Biochemist: The target is citramalate synthase, or possibly one domain of it: MDGFVRHQIEGASVEIDVVPVTPRGYCARFRIFRDASDKPEWHQVHVSDSVFDTPEEAEEAARSMAVEQVLAGGGS

The starting nanobody, numbered sequentially, is: QVQLQESGGGLVQAGGSLRLSCAVSGIIVSGSSMYWYRQAPGKQRELVAIIRRFGRTAYADSAKGRFTISRDNTKNTVYLQMDNLKPEDTAVYYCNAYVNYQDYWGQGTQVTVSS

A model of the two together, with the target as the first chain:
């Protein structure tokens, strides 16, 4: 799984995957590990039809959704 | 380049209100997610609030119902309205942006809430 962008957000580990899509653009997905044994599912980034013009925009959107989910996901 | 400058901190009595501002240059705030963090003495820096690119907001439990993050796209400025302040809100408050795989931080503004 090389090529994922990784963040630490408020004690959780986040992995982000940005993928180019046809005919053009990028989409992203993220997953959140709250401890080392987690096997979380991927969450698709949903913005309109989930296509971004640049990989930087896709990654930024995914990180912000992950932050929102970390804040919501258990009072931590 | 990207520069963030916080202002609006100060000394306020418990129960009072303050509005923090974060003047942003080098990026357009409406195109980015913007964050407020704080660091109290003896504690790790903690996330307080996020405003996402399309205006969705989220808050740490300690801030919910009392703090409001917002932005003014014409002034390229992000705000943190803090109401019903408590002594435990005493901290240095930092504005943060994540752009092109890099985090940018302001210098911080001190908020002190007296009992």
């Amino acid at each position: 799984m090389d090529g994922f962008v990784r963040h630490q957000i408020e004690g959780a580990s986040v992995e982000i995957d940005v993928v180019p899509v046809t005919p053009r653009g990028y989409c992203a997905r993220f997953r959140i590990f709250r401890d080392a044994s987690d096997k979380p599912e991927w969450h698709q980034v949903h913005v309109s039809d989930s296509v971004f013009d640049t990989p930087e925009e896709a990654e930024e959107a995914a990180r912000s959704m992950a932050v929102e989910q970390v804040l919501a996901g258990g009072g931590s | 380049q990207v520069q963030l400058q916080e202002s609006g901190g100060g000394l306020v009595q418990a129960g009072g209100s303050l509005r923090l501002s974060c003047a942003v240059s080098g990026i357009i705030v409406s195109g980015s997610s913007m964050y407020w963090y704080r660091q109290a003495p003896g504690k790790q820096r903690e996330l307080v609030a996020i405003i996402r690119r399309f205006g969705r907001t989220a808050y740490a439990d300690s801030a919910k119902g009392r703090f409001t993050i917002s932005r003014d796209n014409t002034k390229n400025t992000v705000y943190l309205q803090m109401d019903n302040l408590k002594p435990e809100d005493t901290a240095v408050y930092y504005c943060n942006a994540y752009v092109n795989y890099q985090d940018y931080w302001g210098q911080g503004t001190q908020v002190t809430v007296s009992s």

Structural biologist: All the structures and binding outcomes here come from computation, not measurement.

Biochemist: What does I28T/N100R do to the nanobody?

Structural biologist: I28 in CDR1 has no steady target contact, and N100 in CDR3 rests against the target's E56. The variant ranks better and becomes the parent sequence. T28 still makes no steady contact, and R100 stays against E56. Positive charge may suit this acidic patch, though no new salt bridge appears and neither mutation is isolated.

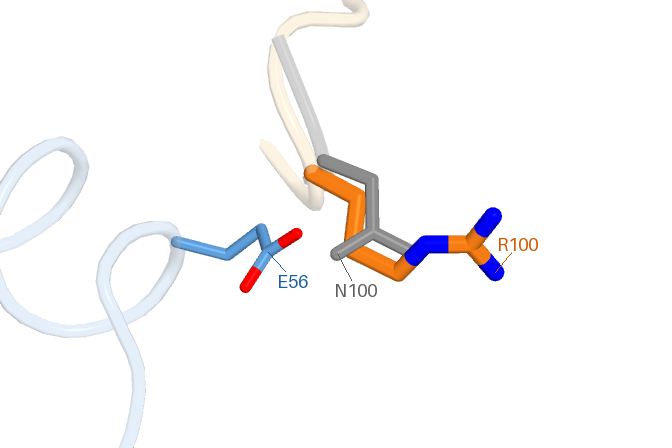
N100R beside the target's E56, with the old side chain gray, the new one orange and target residues blue. Throughout, dashed lines are the polar contacts of just the one model drawn; a bond that most other predictions lack is treated as absent in the text.

Biochemist: How about R52T/A58Q, in CDR2?

Structural biologist: R52 hydrogen-bonds to the target's S64, touches M65 and forms a salt bridge with E68, while A58 lies against target E68 and L71. Predicted binding is far weaker, with no reliable docking. Losing the arginine's contacts or crowding position 58 could be responsible.

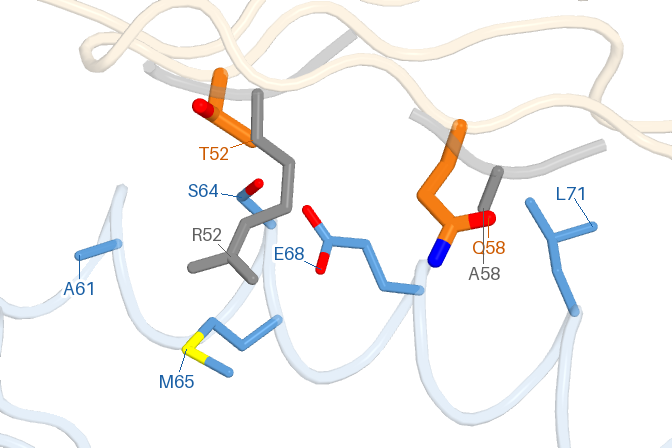
R52T/A58Q with target S64, M65, E68 and L71.

Biochemist: And Y35E/R52L/Y59R/D103Y?

Structural biologist: Besides R52, this replaces Y35, which leans on target V67, Y59, which grazes target L71, and D103, which pairs with target R63. It comes out behind in the prediction. The nanobody docks differently: L52 meets V67 and E68, Y103 meets E57 and E60, R59 makes a backbone hydrogen bond to E10, and E35 hardly makes contact. These probably don't repay the two lost salt bridges.

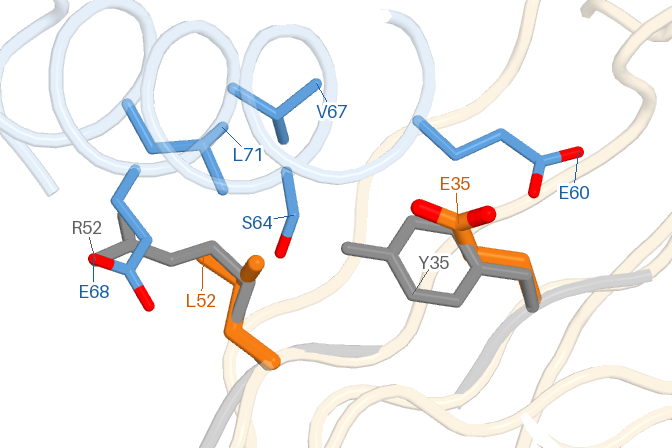
R52L and Y35E near target S64, V67 and E68, with the old binder laid onto the new pose.

Biochemist: What happens with S32I/R52T/Y98F/Y101R?

Structural biologist: S32 brushes target E60. Y98 lies against target H7, E59, E60 and R63, hydrogen-bonding to E59, and Y101 touches target E56 and E59. The ranking is about the same, so the parent sequence stays. I32 and T52 make only faint contact, F98 keeps just H7 and R63, and R100 and D103 lose their partners. R101 gains a salt bridge to E59, which may compensate. Evidently R52 is replaceable.

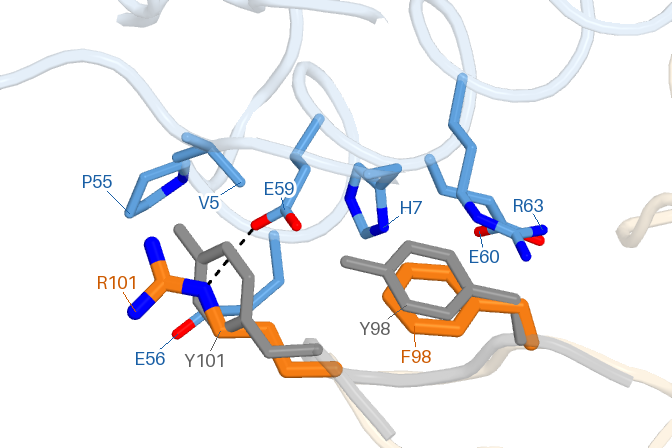
Y98F and Y101R with target H7, E56, E59 and R63.

Biochemist: What about R53M/A58Q?

Structural biologist: R53 in CDR2 has no steady partner, and A58 sits against target E68 and L71. The variant is far less likely to bind, by the model, and finds no convincing pose. Suspicion falls on Q58, shared with R52T/A58Q.

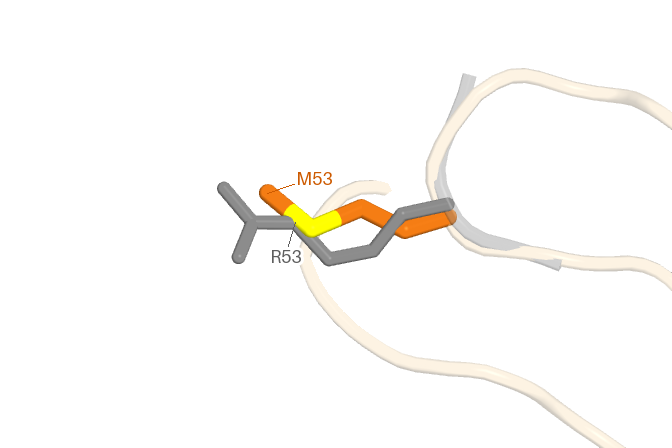
R53M, laid onto the earlier design's pose, with no target residue close enough to draw.

Biochemist: And A58Q/Y101R?

Structural biologist: That changes the same alanine and the tyrosine beside target E56 and E59. It ranks far worse, again without reliable docking. R101 was tolerated earlier, so glutamine at 58 seems a poor fit among its present neighbours.

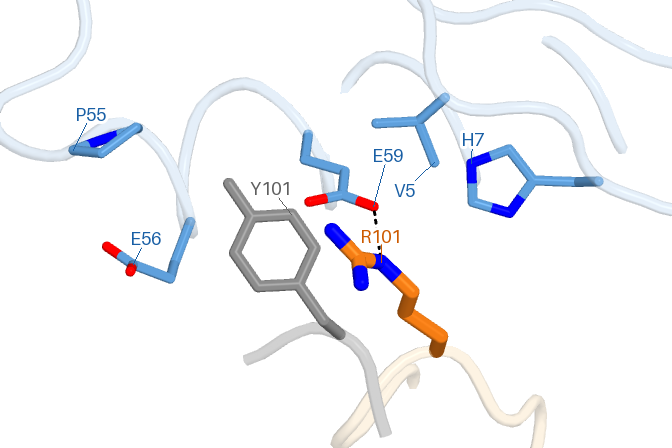
Y101R with target V5, E56 and E59.

Biochemist: How does G31Y/Y35G/R56Y/Y98P fare?

Structural biologist: G31 skims target E60, R56 forms a salt bridge with target E68, and Y35 and Y98 both lie on the target's helix. Predicted binding is much weaker, and the placement is uncertain. Glycine and proline remove two aromatic surfaces and may also distort the nanobody's backbone.

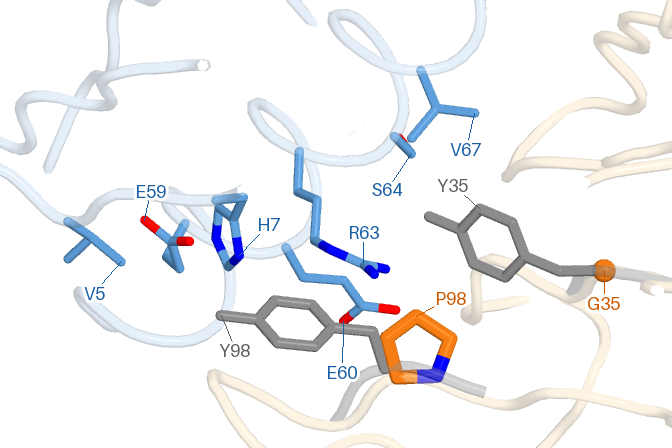
Y98P and Y35G, laid onto the earlier design's pose, near target H7, E59, R63 and V67.

Biochemist: Then R52T/R56S/A58Q/Y101R?

Structural biologist: R52, R56 and A58 all contact target E68, the arginines through salt bridges, and Y101 touches target E56 and E59. This variant comes out far ahead in the prediction and is the new parent sequence. T52 fits against S64 and E68, S56 hydrogen-bonds to E68, Q58 spans E68, L71 and A72, and R101 touches V5. The nanobody's I50 also gains E68, and its F54 gains target F52 and A61.

Biochemist: Why would Q58 suit it here?

Structural biologist: Every earlier Q58 variant kept R56. My inference is that shortening residue 56, perhaps along with 52, makes room for glutamine and lets CDR2 settle against the helix.

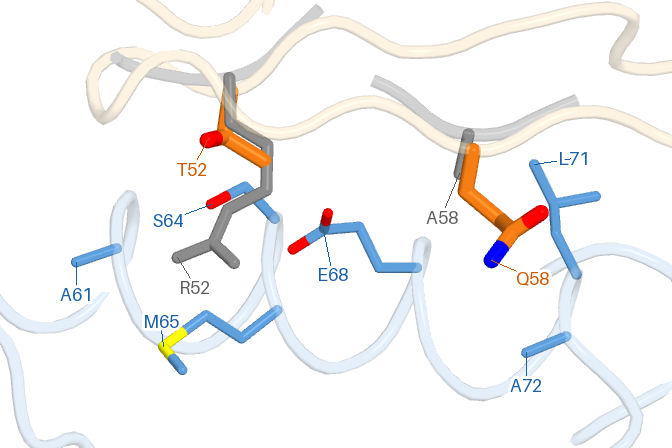
R52T/A58Q with target S64, E68, L71 and A72.

Biochemist: What does F54L/S56N/V99L/R100Y do?

Structural biologist: F54 nestles against target V47, F52 and A61, and S56 bonds to target E68. V99 brushes target E60, to which R100 makes a backbone hydrogen bond. The variant ranks far worse, with no dependable pose. Leucine may fill the hydrophobic patch less well, and a positive charge is lost near acidic residues.

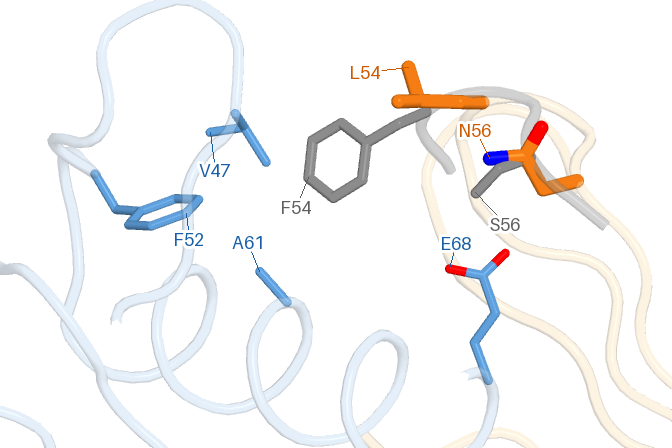
F54L and S56N with target V47, F52, A61 and E68.

Biochemist: And T52V/S56E/Y59K/R100D?

Structural biologist: T52 and S56 both meet target E68, Y59 grazes target L71, and R100 bonds to target E60. It is predicted to bind far more weakly, and its position is unresolved. Two new carboxylates facing target glutamates plausibly cause repulsion.

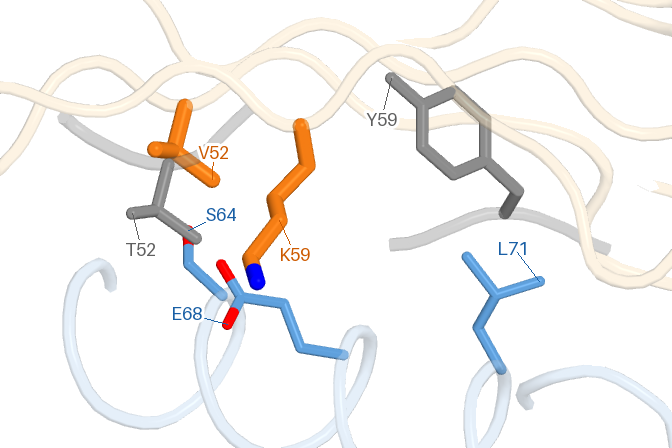
T52V and Y59K with target S64, E68 and L71.

Biochemist: What of Y98F/V99L/R101L/D103Y, all in CDR3?

Structural biologist: Y98 now hydrogen-bonds to target H7 and E59, R101 touches target V5, and V99 and D103 make only glancing contacts. The prediction puts the variant far behind, without a trustworthy complex. F98 was tolerated alongside R101, so losing both hydroxyl and charge may be too much, though the other mutations could contribute.

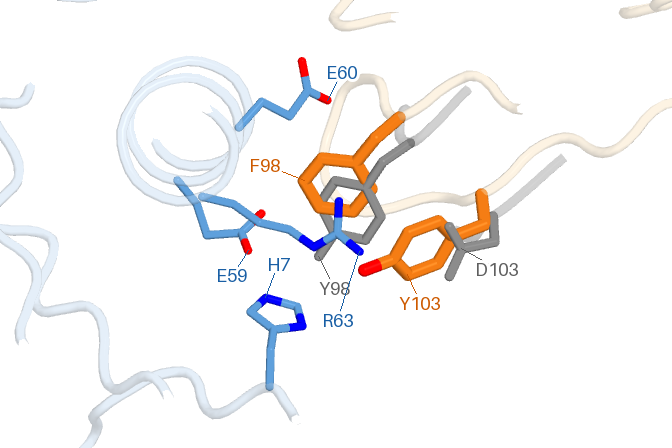
Y98F and D103Y, laid onto the earlier design's pose, near target H7, E59, E60 and R63.

Biochemist: How about S33Y/Y35H/F54E/R100H?

Structural biologist: S33 hydrogen-bonds to target S64, Y35 bonds to target R63 and covers V67, F54 occupies the hydrophobic patch, and R100 meets target E60. By the model, binding is far less likely, and no clear pose emerges. Tyrosine may be too bulky at 33, and glutamate is ill suited to a nonpolar patch.

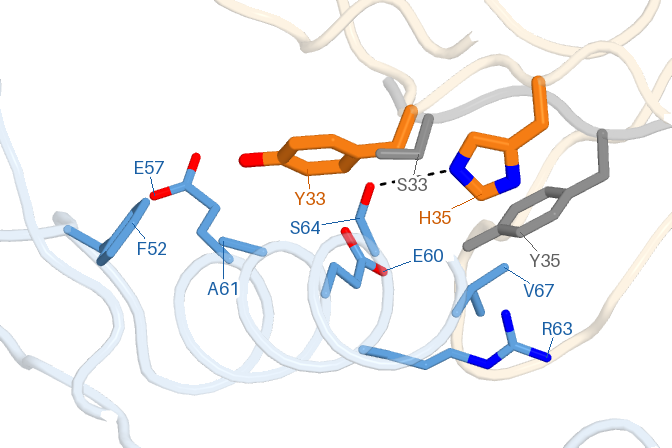
S33Y and Y35H with target E60, R63, S64 and V67.

Biochemist: And R53K/S56N/Q58M/Y98E?

Structural biologist: R53 skims target F52 and E57, S56 and Q58 share target E68, and Y98 bonds to target H7 and E59. It ranks much worse and cannot be placed reliably. One likely cost is trading an aromatic ring for a negative charge beside E59 and E60.

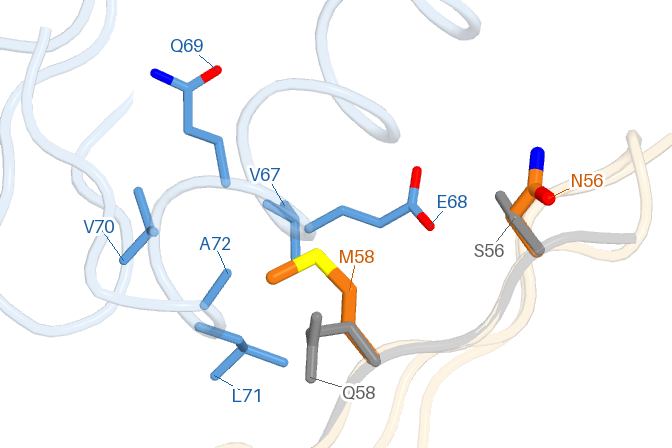
Q58M and S56N, laid onto the earlier design's pose, near target E68, L71 and A72.

Biochemist: What happens with G31R/S33A/R53M/S56G?

Structural biologist: G31 has no steady contact and R53 only faint ones, while S33 and S56 hydrogen-bond to target S64 and E68. Predicted binding is stronger, and this becomes the parent sequence. Both hydrogen bonds go, but M53 settles on target E60 and A61, and R31 brushes E57. Elsewhere, R101 forms a salt bridge with E59, and framework K64 bonds to the backbone of target L71. Closer packing and charge pairing may outweigh the losses, but no mutation is isolated.

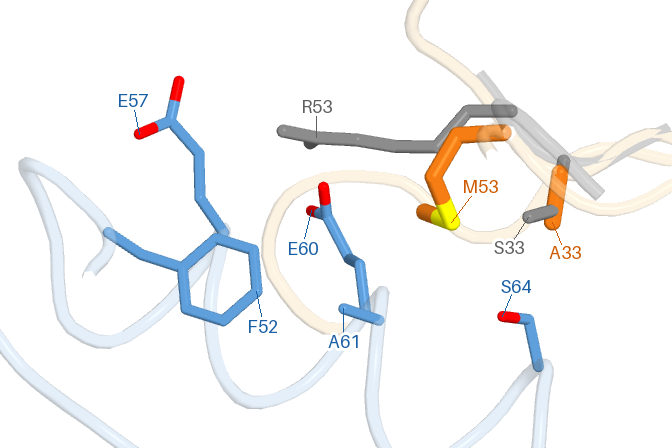
R53M and S33A with target E60, A61 and S64.

Biochemist: And I50L/F54Y/Q58N/Y98W?

Structural biologist: On the target, I50 touches S64 and V67, F54 covers F52, A61 and M65, Q58 spans E68, L71 and A72, and Y98 bonds to E59. The variant comes out far behind in the prediction. L50 trades V67 for E68 and L71, Y54 trades A61 and M65 for V47, and N58 reaches only E68. W98 keeps its neighbours without the hydrogen bond, and K64 loses its bond too. Even conservative changes seem to disturb the fit.

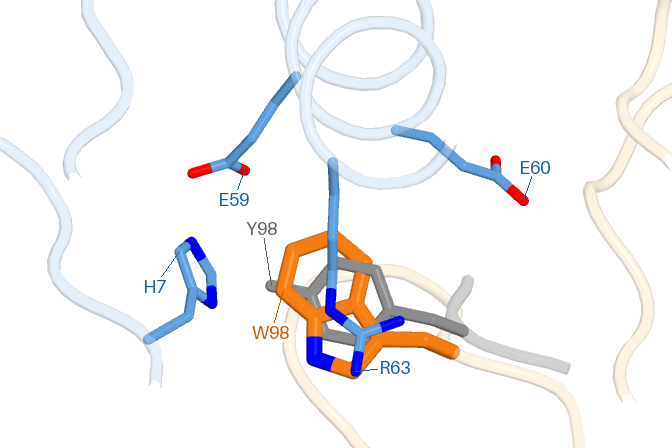
Y98W with target H7, E59, E60 and R63.

Biochemist: What about I50P/F54V/G56P/Y98R?

Structural biologist: I50, F54 and Y98 make the contacts just described, and G56 skims target E68. It is predicted to bind much more weakly, with no credible docking. Two prolines probably strain CDR2, and two aromatic rings are gone.

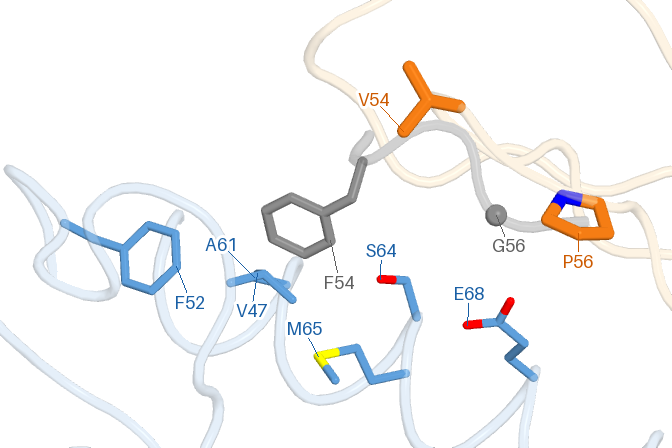
F54V and G56P, laid onto the earlier design's pose, near target F52, A61, M65 and E68.

Biochemist: And T52D/F54T/Y59D/Y98D?

Structural biologist: T52 rests on target S64 and E68, Y59 grazes target L71, and F54 and Y98 supply aromatic packing. The ranking is far worse and the pose unresolved. Three aspartates approaching an acidic helix are likely repelled.

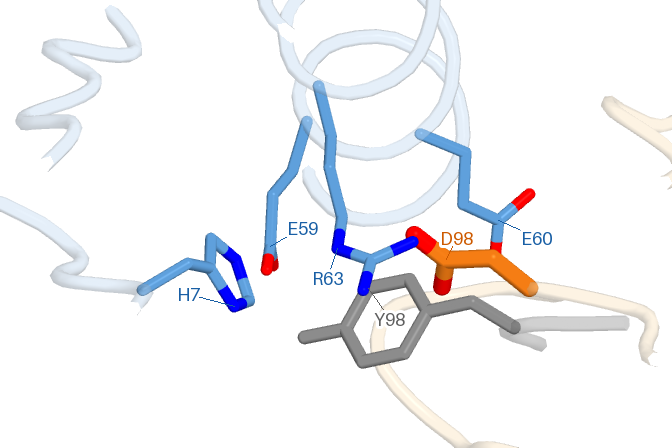
Y98D, laid onto the earlier design's pose, near target H7, E59, E60 and R63.

Biochemist: How does R31H/M53F do?

Structural biologist: R31 brushes target E57, and M53 lies on target E60 and A61. The variant is less likely to bind, by the model. H31 has no steady contact, and Y98 loses E60. Yet F53 adds target F52, E57 and a backbone hydrogen bond to S64, and F54 gains target V45. The contacts don't clearly explain the drop, though the lost positive charge may matter.

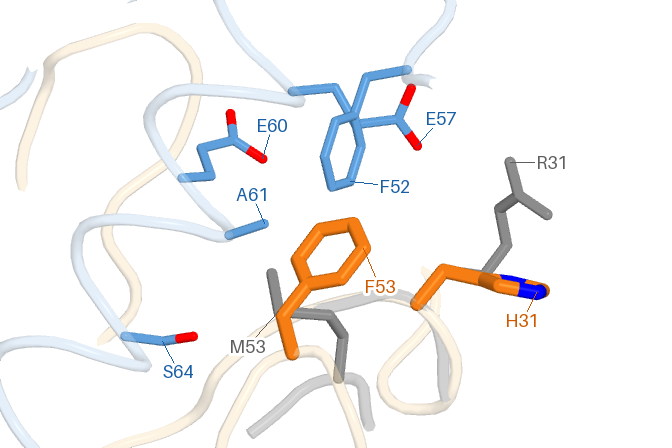
M53F and R31H with target F52, E57, E60, A61 and S64.

Biochemist: Which design is best overall?

Structural biologist: The one combining I28T/N100R, R52T/R56S/A58Q/Y101R and G31R/S33A/R53M/S56G. It ranks far better than the start, with a confidently predicted interface: QVQLQESGGGLVQAGGSLRLSCAVSGITVSRSAMYWYRQAPGKQRELVAIITMFGGTQYADSAKGRFTISRDNTKNTVYLQMDNLKPEDTAVYYCNAYVRRQDYWGQGTQVTVSS

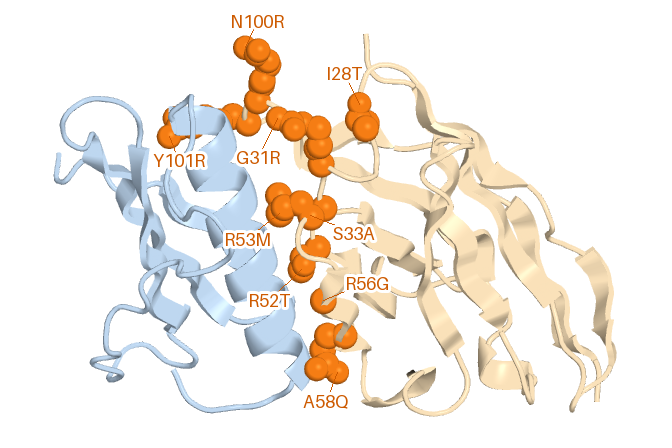
The final complex, target pale blue and nanobody pale orange, with side chains that differ from the start as orange spheres.

Biochemist: So what does this target want?

Structural biologist: The predictions favor close packing along its acidic helix, with positive charge near E56 and E59, supplied by the nanobody's R100 and R101. Y98 offers a ring and a hydroxyl to target H7, E59, E60 and R63. Hydrophobic M53 and F54 cover the area around target A61, while Y35, I50 and framework L47 meet target V67 and L71. Around target E68, they favor compact residues at 52 and 56, with glutamine at 58 reaching L71 and A72 and K64 bonding to L71's backbone.

They disfavor Q58 alongside R56, added acidic residues, prolines at the interface and replacing F54. These mutations all came in groups, so the evidence is firmer for combinations than for single residues.